# Mutating a minibinder against a ClbS/DfsB family protein

The target is a four-helix bundle protein of the ClbS/DfsB family, from Chloroflexota. Its binding site combines a helical stretch near the C-terminus with a patch of aromatic residues and neighbouring loops.

Target sequence: MSTKAQAKKEWIISEMQSVRSELLTEVAALSRRERDTVFLGVWSVRDLLAHLAGWDFANLDAAKSILAGKLPAFYGHKDRDWQTFNAMLVKKYRRDTFREQRAILKKSQQMLVDYLKTIPPEDFNRDFGVRFRGYKVTIQRLLEADVKDVRIHHQQVIDFFRKKR

Starting binder, 67 residues: MSEDEEMKRFLKKKYGIDFDDPDDQGGFFPIDKMLDFILLFLKNGDDPESRRFRRLLKRFVKRLKKK

Backbone model:
Amino acid sequence: MSTKAQAKKEWIISEMQSVRSELLTEVAALSRRERDTVFLGVWSVRDLLAHLAGWDFANLDAAKSILAGKLPAFYGHKDRDWQTFNAMLVKKYRRDTFREQRAILKKSQQMLVDYLKTIPPEDFNRDFGVRFRGYKVTIQRLLEADVKDVRIHHQQVIDFFRKKR
Amino acid sequence: MSEDEEMKRFLKKKYGIDFDDPDDQGGFFPIDKMLDFILLFLKNGDDPESRRFRRLLKRFVKRLKKK
């Protein structure tokens, strides 16, 4: 077992937890009125969190698919229309209150992290032969995309709701 | 400076997206999804800068999706 592989696995799982914690702290500091404000297309904070919960479950399934040498199912959605796919996830996972919405997101994240911890470190960036448009699909790349996505959303929340002088 | 270079600078500075990094270019799925969300966010902005970058990004994304 490579110490580089173990360190890299620990780092990406820690990064996922860190960026999620920072976003949740940011949105928890907003007032109820601010959390109900549409700020990202047609989404308010609860929609954003529903989207993230949906992707936690999609990424859990994708990690299993990659380990089996299979392309994750979400690559099969029609016409590269991520907006429609994301709207379906929001509809499925949106809850009525911020408290309930935060709870499902914490649960979805914990389930993904718990599963990732069971995966041998060498398998995170191992090539199982999975390709999308000629590009290698690995668990490591899937998780790096998740981290960057959350950072982008955190910056969007900052830019919309914070006022700095 | 070209529109593409201006957009790449904006994306790198604001969101850490680096089109010159081979690791960031390893798959269009993460980039496509991220750019779609940035475009949606700029749509909610009503200041001149948001409107300008929305137009630039829309053209940039269209060029990226054509192969």
């Amino acid at each position: 077992m490579s110490t580089k592989a173990q360190a890299k696995k620990e780092w990406i799982i820690s990064e996922m937890q860190s960026v999620r914690s920072e976003l949740l702290t940011e949105v928890a500091a907003l007032s109820r009125r601010e959390r109900d404000t549409v700020f990202l297309g047609v989404w308010s904070v609860r929609d954003l969190l529903a989207h993230l919960a949906g992707w936690d479950f999609a990424n859990l399934d994708a990690a299993k698919s990659i380990l089996a040498g299979k392309l994750p199912a979400f690559y099969g959605h029609k016409d590269r229309d991520w907006q429609t796919f994301n709207a379906m996830l929001v509809k499925k996972y949106r809850r009525d209150t911020f408290r309930e919405q935060r709870a499902i997101l914490k649960k979805s994240q914990q389930m993904l992290v718990d599963y990732l911890k069971t995966i041998p470190p060498e398998d995170f960036n191992r090539d199982f032969g999975v390709r999308f448009r000629g590009y290698k699909v690995t668990i490591q790349r899937l998780l790096e995309a998740d981290v960057k996505d959350v950072r982008i959303h955190h910056q969007q929340v900052i830019d919309f709701f914070r006022k700095k002088r | 400076m070209s529109e593409d270079e201006e957009m790449k600078r904006f994306l790198k500075k604001k969101y850490g997206i680096d089109f010159d990094d081979p690791d960031d270019q390893g798959g269009f799925f993460p980039i496509d999804k991220m750019l779609d969300f940035i475009l949606l966010f700029l749509k909610n902005g009503d200041d001149p800068e948001s409107r300008r970058f929305r137009r630039l990004l829309k053209r940039f994304v269209k060029r990226l999706k054509k192969k």

All structures and binding outcomes here are computed, not measured. Each mutant is made from the baseline, the best design so far, and compared with it.

## Around the target's I152 and F160

The binder's loop residue I17 rests against the target's I152. Would the binder be expected to bind better or worse after I17W? Worse, apparently. The model cannot place this mutant with confidence, so its contacts are unknown. Tryptophan may be too bulky here, and I17 stays.

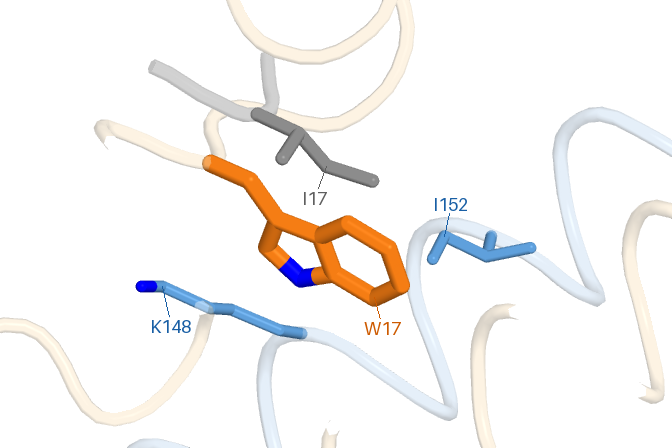
I17W near the target's K148 and I152, with the old side chain gray, the new one orange and target residues blue. In every panel, a dashed line is a polar contact in that particular model; some don't hold up in repeat predictions, and the text doesn't count them.

F41, in the binder's helix 2, touches the target's L40, Q156, D159 and F160. Does F41Y favour predicted binding or disfavour it? Disfavours it, and again no reliable pose emerges. Tyrosine adds only a hydroxyl, which may lack room or a hydrogen-bonding partner. F41 remains.

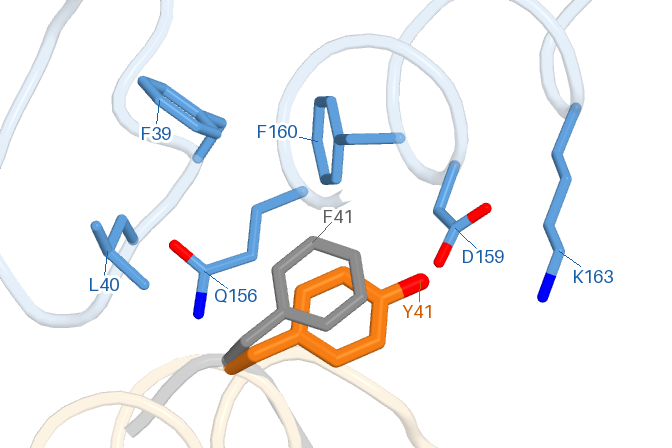
F41Y beside the target's L40, Q156, D159 and F160.

One turn along, the binder's G45 has no lasting contact with the target. Good or bad for modelled binding: G45L? Good. Leucine reaches the target's F160, although the binder's K33 loses touch with the target's W55. The gain plausibly comes from covering a hydrophobic ring, and leucine also suits a helix better than glycine. G45L enters the baseline.

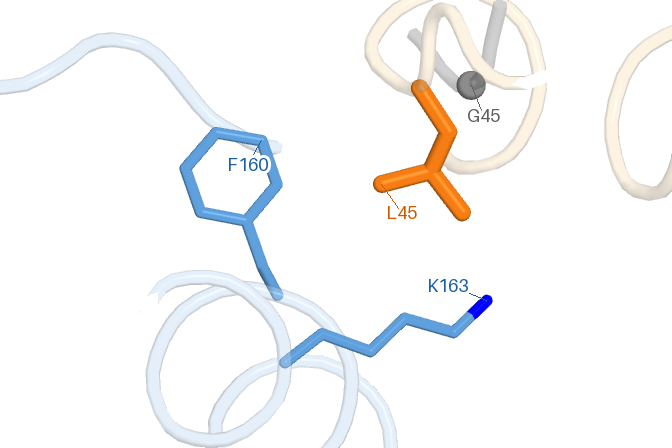
G45L with the target's F160 and K163.

## The middle of the binder's helix 2

The binder's K33 lies against the target's W82 and forms a salt bridge with its D149. Is K33M predicted to leave the target bound more firmly than the baseline does? Yes, much more firmly. Methionine gives up the salt bridge but packs against both W55 and W82 of the target, while the binder's F37 loses contact with the target's N86. A flexible, uncharged chain probably suits these tryptophans because it can be buried without the cost of stripping water from a charge. K33M is carried forward.

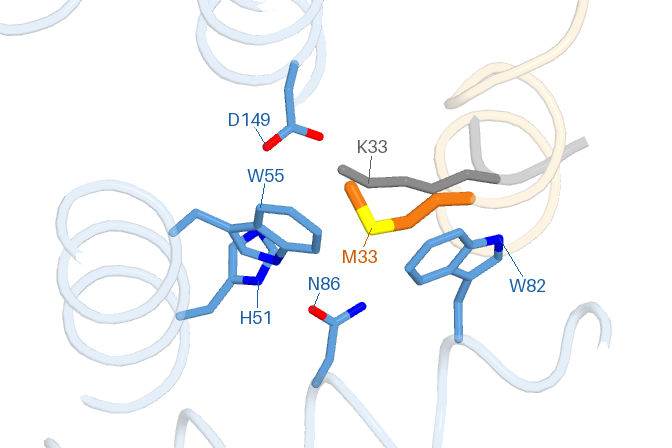
K33M among the target's W55, W82 and D149.

The binder's F37 nestles among the target's L40, W43, H51 and H153. What's the predicted binding verdict on F37D? Unfavourable: weaker binding. Of those partners, aspartate keeps only H153, and it sits close to the target's negatively charged D149. Lost packing and charge repulsion probably both contribute, and the baseline keeps F37.

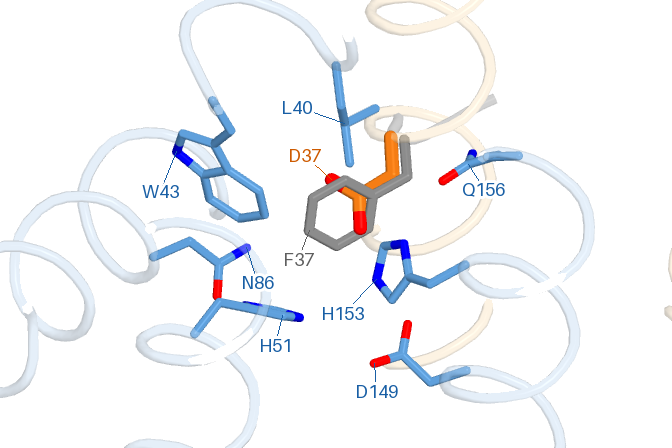
F37D with the target's L40, W43, H51, D149 and H153.

## Along the target's I152 and Q156

Y15, in the binder's helix 1, leans on the target's I152. Should the binder bind better or worse after Y15V? Far worse, by the prediction. Valine still touches I152, but the binder's K14 loses its salt bridge to the target's D159, and the binder's I17 comes off I152. Tyrosine may hold this whole segment in position, which a short, branched side chain seems unable to do. The mutation is dropped.

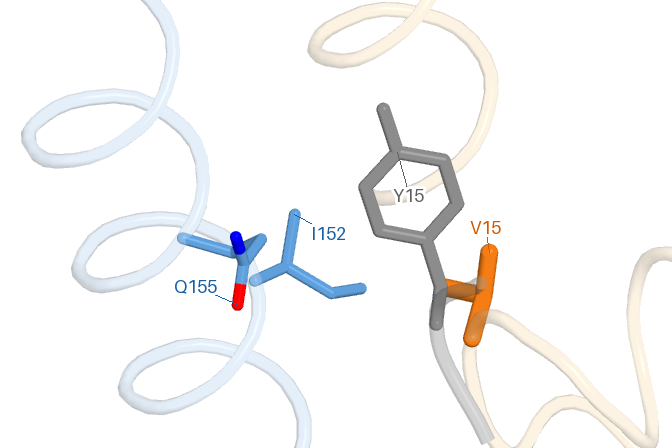
Y15V beside the target's I152 and Q155.

Back in helix 2, the binder's F41 still meets the target's L40, Q156, D159 and F160. Does F41N favour computed binding or disfavour it? Disfavours it. Asparagine keeps Q156 and hydrogen-bonds to the backbone of the target's F39, while the binder's N44 and L45 pick up the target's F160 and D159, respectively. These additions apparently cannot replace the lost nonpolar surface, so F41 stays.

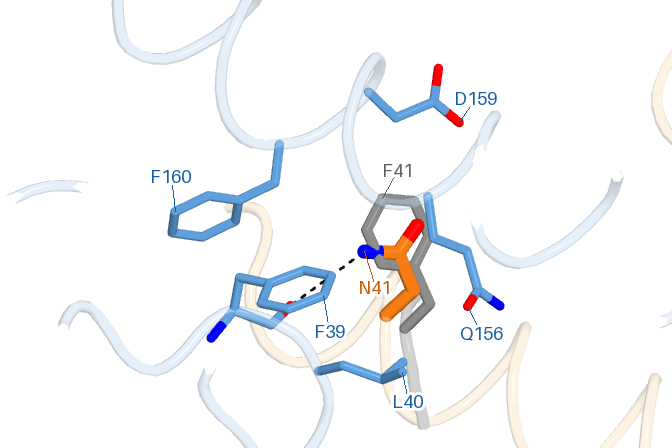
F41N with the target's F39, L40, Q156 and F160.

The binder's F37 has its ring against the target's L40, W43, H51 and H153. Good or bad for predicted binding: F37A? Very bad. Alanine loses all that packing, leaving only a backbone hydrogen bond to the target's Q156. Since it introduces no charge, the result suggests that filling this pocket matters in itself. Why it fares even worse than aspartate is less clear, though aspartate does still reach H153. F37 is retained.

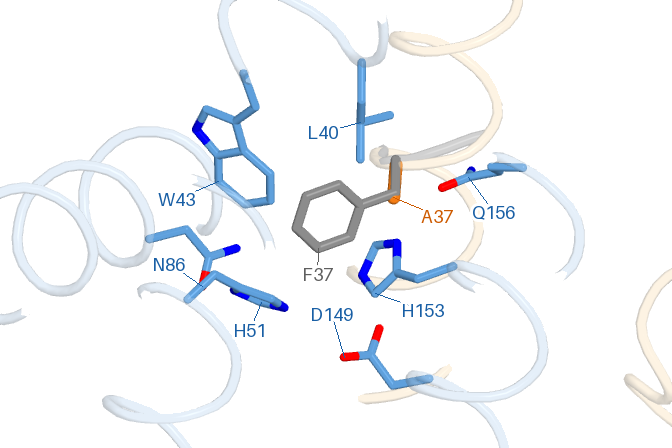
F37A among the target's L40, W43, H51, H153 and Q156.

Next door in helix 2, the binder's I38 only grazes the target's I152 and Q156. Would I38K be expected to hold the target more firmly than the baseline does? No, far less firmly, and the model finds no dependable pose. Such slight contacts do not explain so large a loss. Isoleucine may support the binder's own fold, or a charge may be poorly tolerated beside the interface. I38 stays.

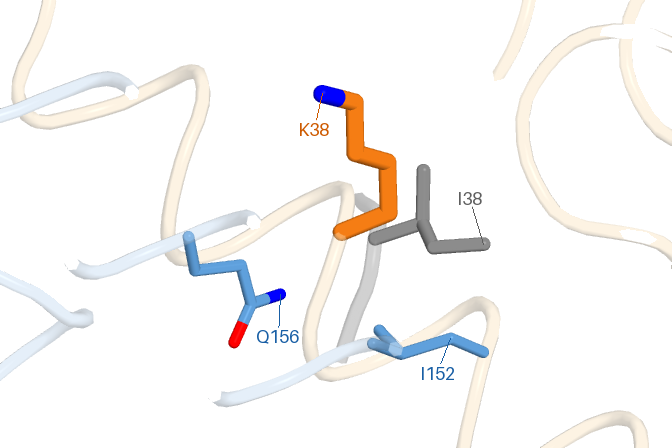
I38K near the target's I152 and Q156.

In the loop, the binder's I17 still has the target's I152 as its partner. What's the modelled binding verdict on I17F? Unfavourable: weaker binding. Phenylalanine touches the target's K148 as well as I152, so the contacts alone do not account for the decline. Taken with the tryptophan mutant, it suggests that this loop accommodates a compact side chain more easily than a ring. The baseline is unchanged.

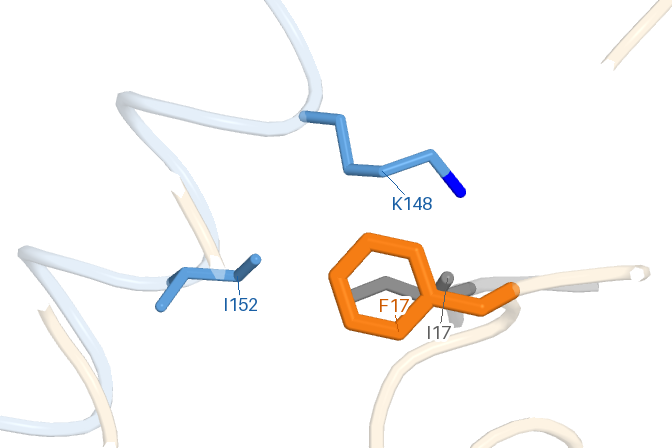
I17F beside the target's K148 and I152.

## The ends of the binder's helix 2 and the preceding loop

P30, near the start of the binder's helix 2, contacts the target's A145. Is the binder predicted to bind better or worse after P30F? Better. Phenylalanine keeps A145 and extends to the target's W55, F74 and L142. Its ring probably fills hydrophobic space that proline cannot reach. P30F joins G45L and K33M in the baseline.

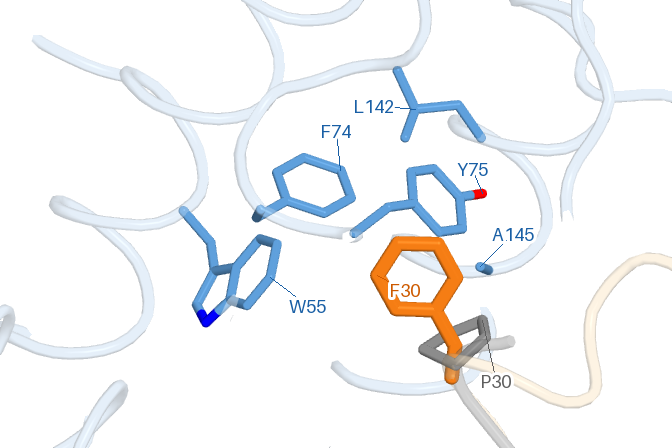
P30F among the target's W55, F74, L142 and A145.

In this baseline, the binder's F41 touches the target's F39, L40, Q156, D159 and F160. Does F41L favour predicted binding or disfavour it? Neither, it seems. Leucine keeps only Q156 and F160, and the binder's M34 loses the target's A145. In exchange, the binder's L40 meets the target's L40, its N44 hydrogen-bonds to the target's F39 backbone, and its D47 forms a salt bridge with the target's K163. Alongside the tyrosine and asparagine mutants, this suggests that a wholly nonpolar side chain matters more here than a ring. With no clear gain, F41 remains.

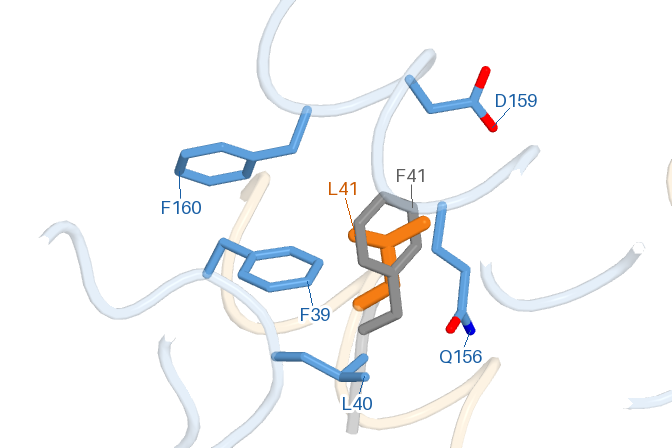
F41L with the target's F39, L40, Q156, D159 and F160.

The binder's loop residue Q25 lies against the target's Y135. Good or bad for computed binding: Q25S? Neither good nor bad. Serine merely brushes the target's Y75, Y135, K136 and V137, and the binder's M34 loses contact with the target's D149. The glutamine contact appears to contribute little, and the mutation is not adopted.

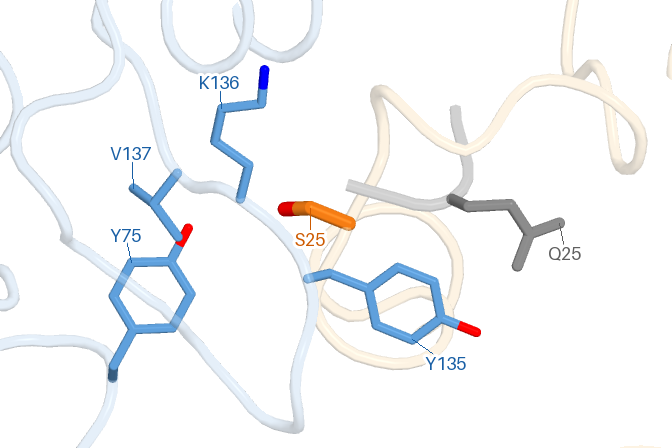
Q25S near the target's Y75, Y135, K136 and V137, with the old binder laid onto the new pose.

## The target helix from A145 to D159

K14, in the binder's helix 1, packs against the target's Q155 and forms a salt bridge with its D159. Does the model have K14W holding the target more firmly than the baseline does? No, less firmly. Tryptophan finds no consistent partner, and the binder's Y15 also loses the target's Q155. The mutant seems to surrender a useful charge pair without gaining any packing, so K14 stays.

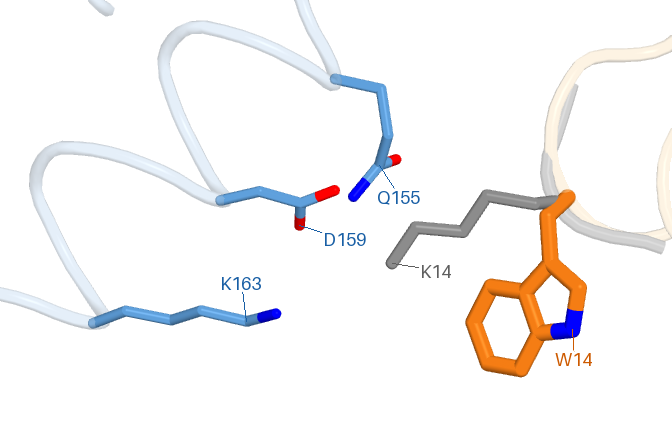
K14W near the target's Q155, D159 and K163.

M34, in the binder's helix 2, lies across the target's A145, K148, D149 and I152. What's the predicted binding verdict on M34W? Favourable: stronger binding. Tryptophan keeps all these partners and adds a hydrogen bond to D149. Its broad ring probably covers the helix well, while its NH group can satisfy the carboxylate without bringing in another charge. M34W is carried forward.

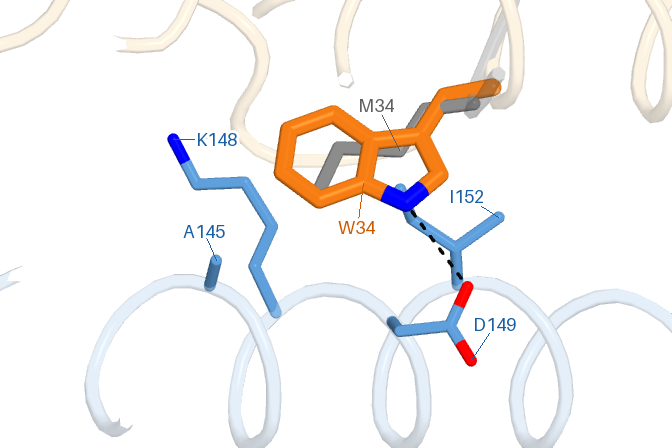
M34W against the target's A145, K148, D149 and I152.

The binder's Y15 now touches the target's I152, Q155 and Q156. Would the binder be expected to bind better or worse after Y15M? Worse, apparently. Methionine keeps only I152, while the binder's K14 loses the target's Q155 and its I17 loses I152. New contacts, from the binder's F30 to the target's W82 and from its D47 to the target's K163, do not make up the difference. As with valine, removing the ring seems to unsettle the neighbours. Y15 is retained.

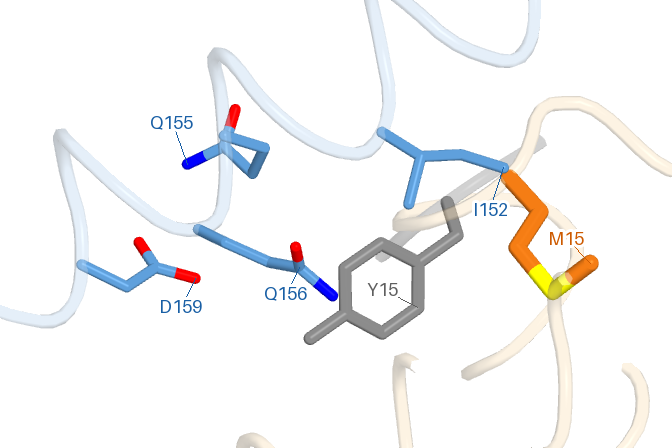
Y15M beside the target's I152, Q155 and Q156.

## The whole interface

The best design carries P30F, K33M, M34W and G45L, all in helix 2. It is predicted to bind far better than the starting binder, and its interface is modelled with confidence.

Final binder: MSEDEEMKRFLKKKYGIDFDDPDDQGGFFFIDMWLDFILLFLKNLDDPESRRFRRLLKRFVKRLKKK

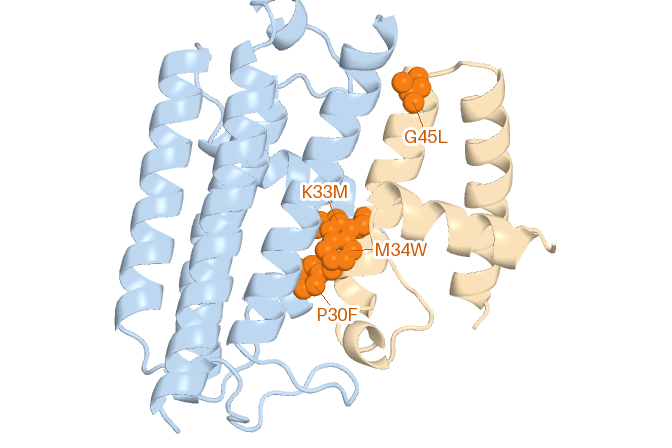
The final complex, with the target pale blue, the binder pale orange and the side chains that differ from the start shown as orange spheres.

The predictions favour a largely hydrophobic face on the binder's helix 2. F37 fills the pocket formed by the target's L40, W43, H51 and H153. Position 30 benefits from a ring reaching the target's W55 and F74, and position 33 from an uncharged chain against its W55 and W82. At 34, tryptophan combines packing with a hydrogen bond to the target's D149. Near the target's F160, the model prefers phenylalanine or leucine at 41 and leucine at 45.

Outside that helix, the predictions favour keeping the binder's K14 paired with the target's D159, with tyrosine at 15 and compact isoleucine at 17 against the target's I152. Position 25 accepts glutamine or serine. They argue against small or acidic residues at 37, lysine at 33 or 38, polar groups at 41, large rings at 17, and giving up the charge at 14 or the ring at 15.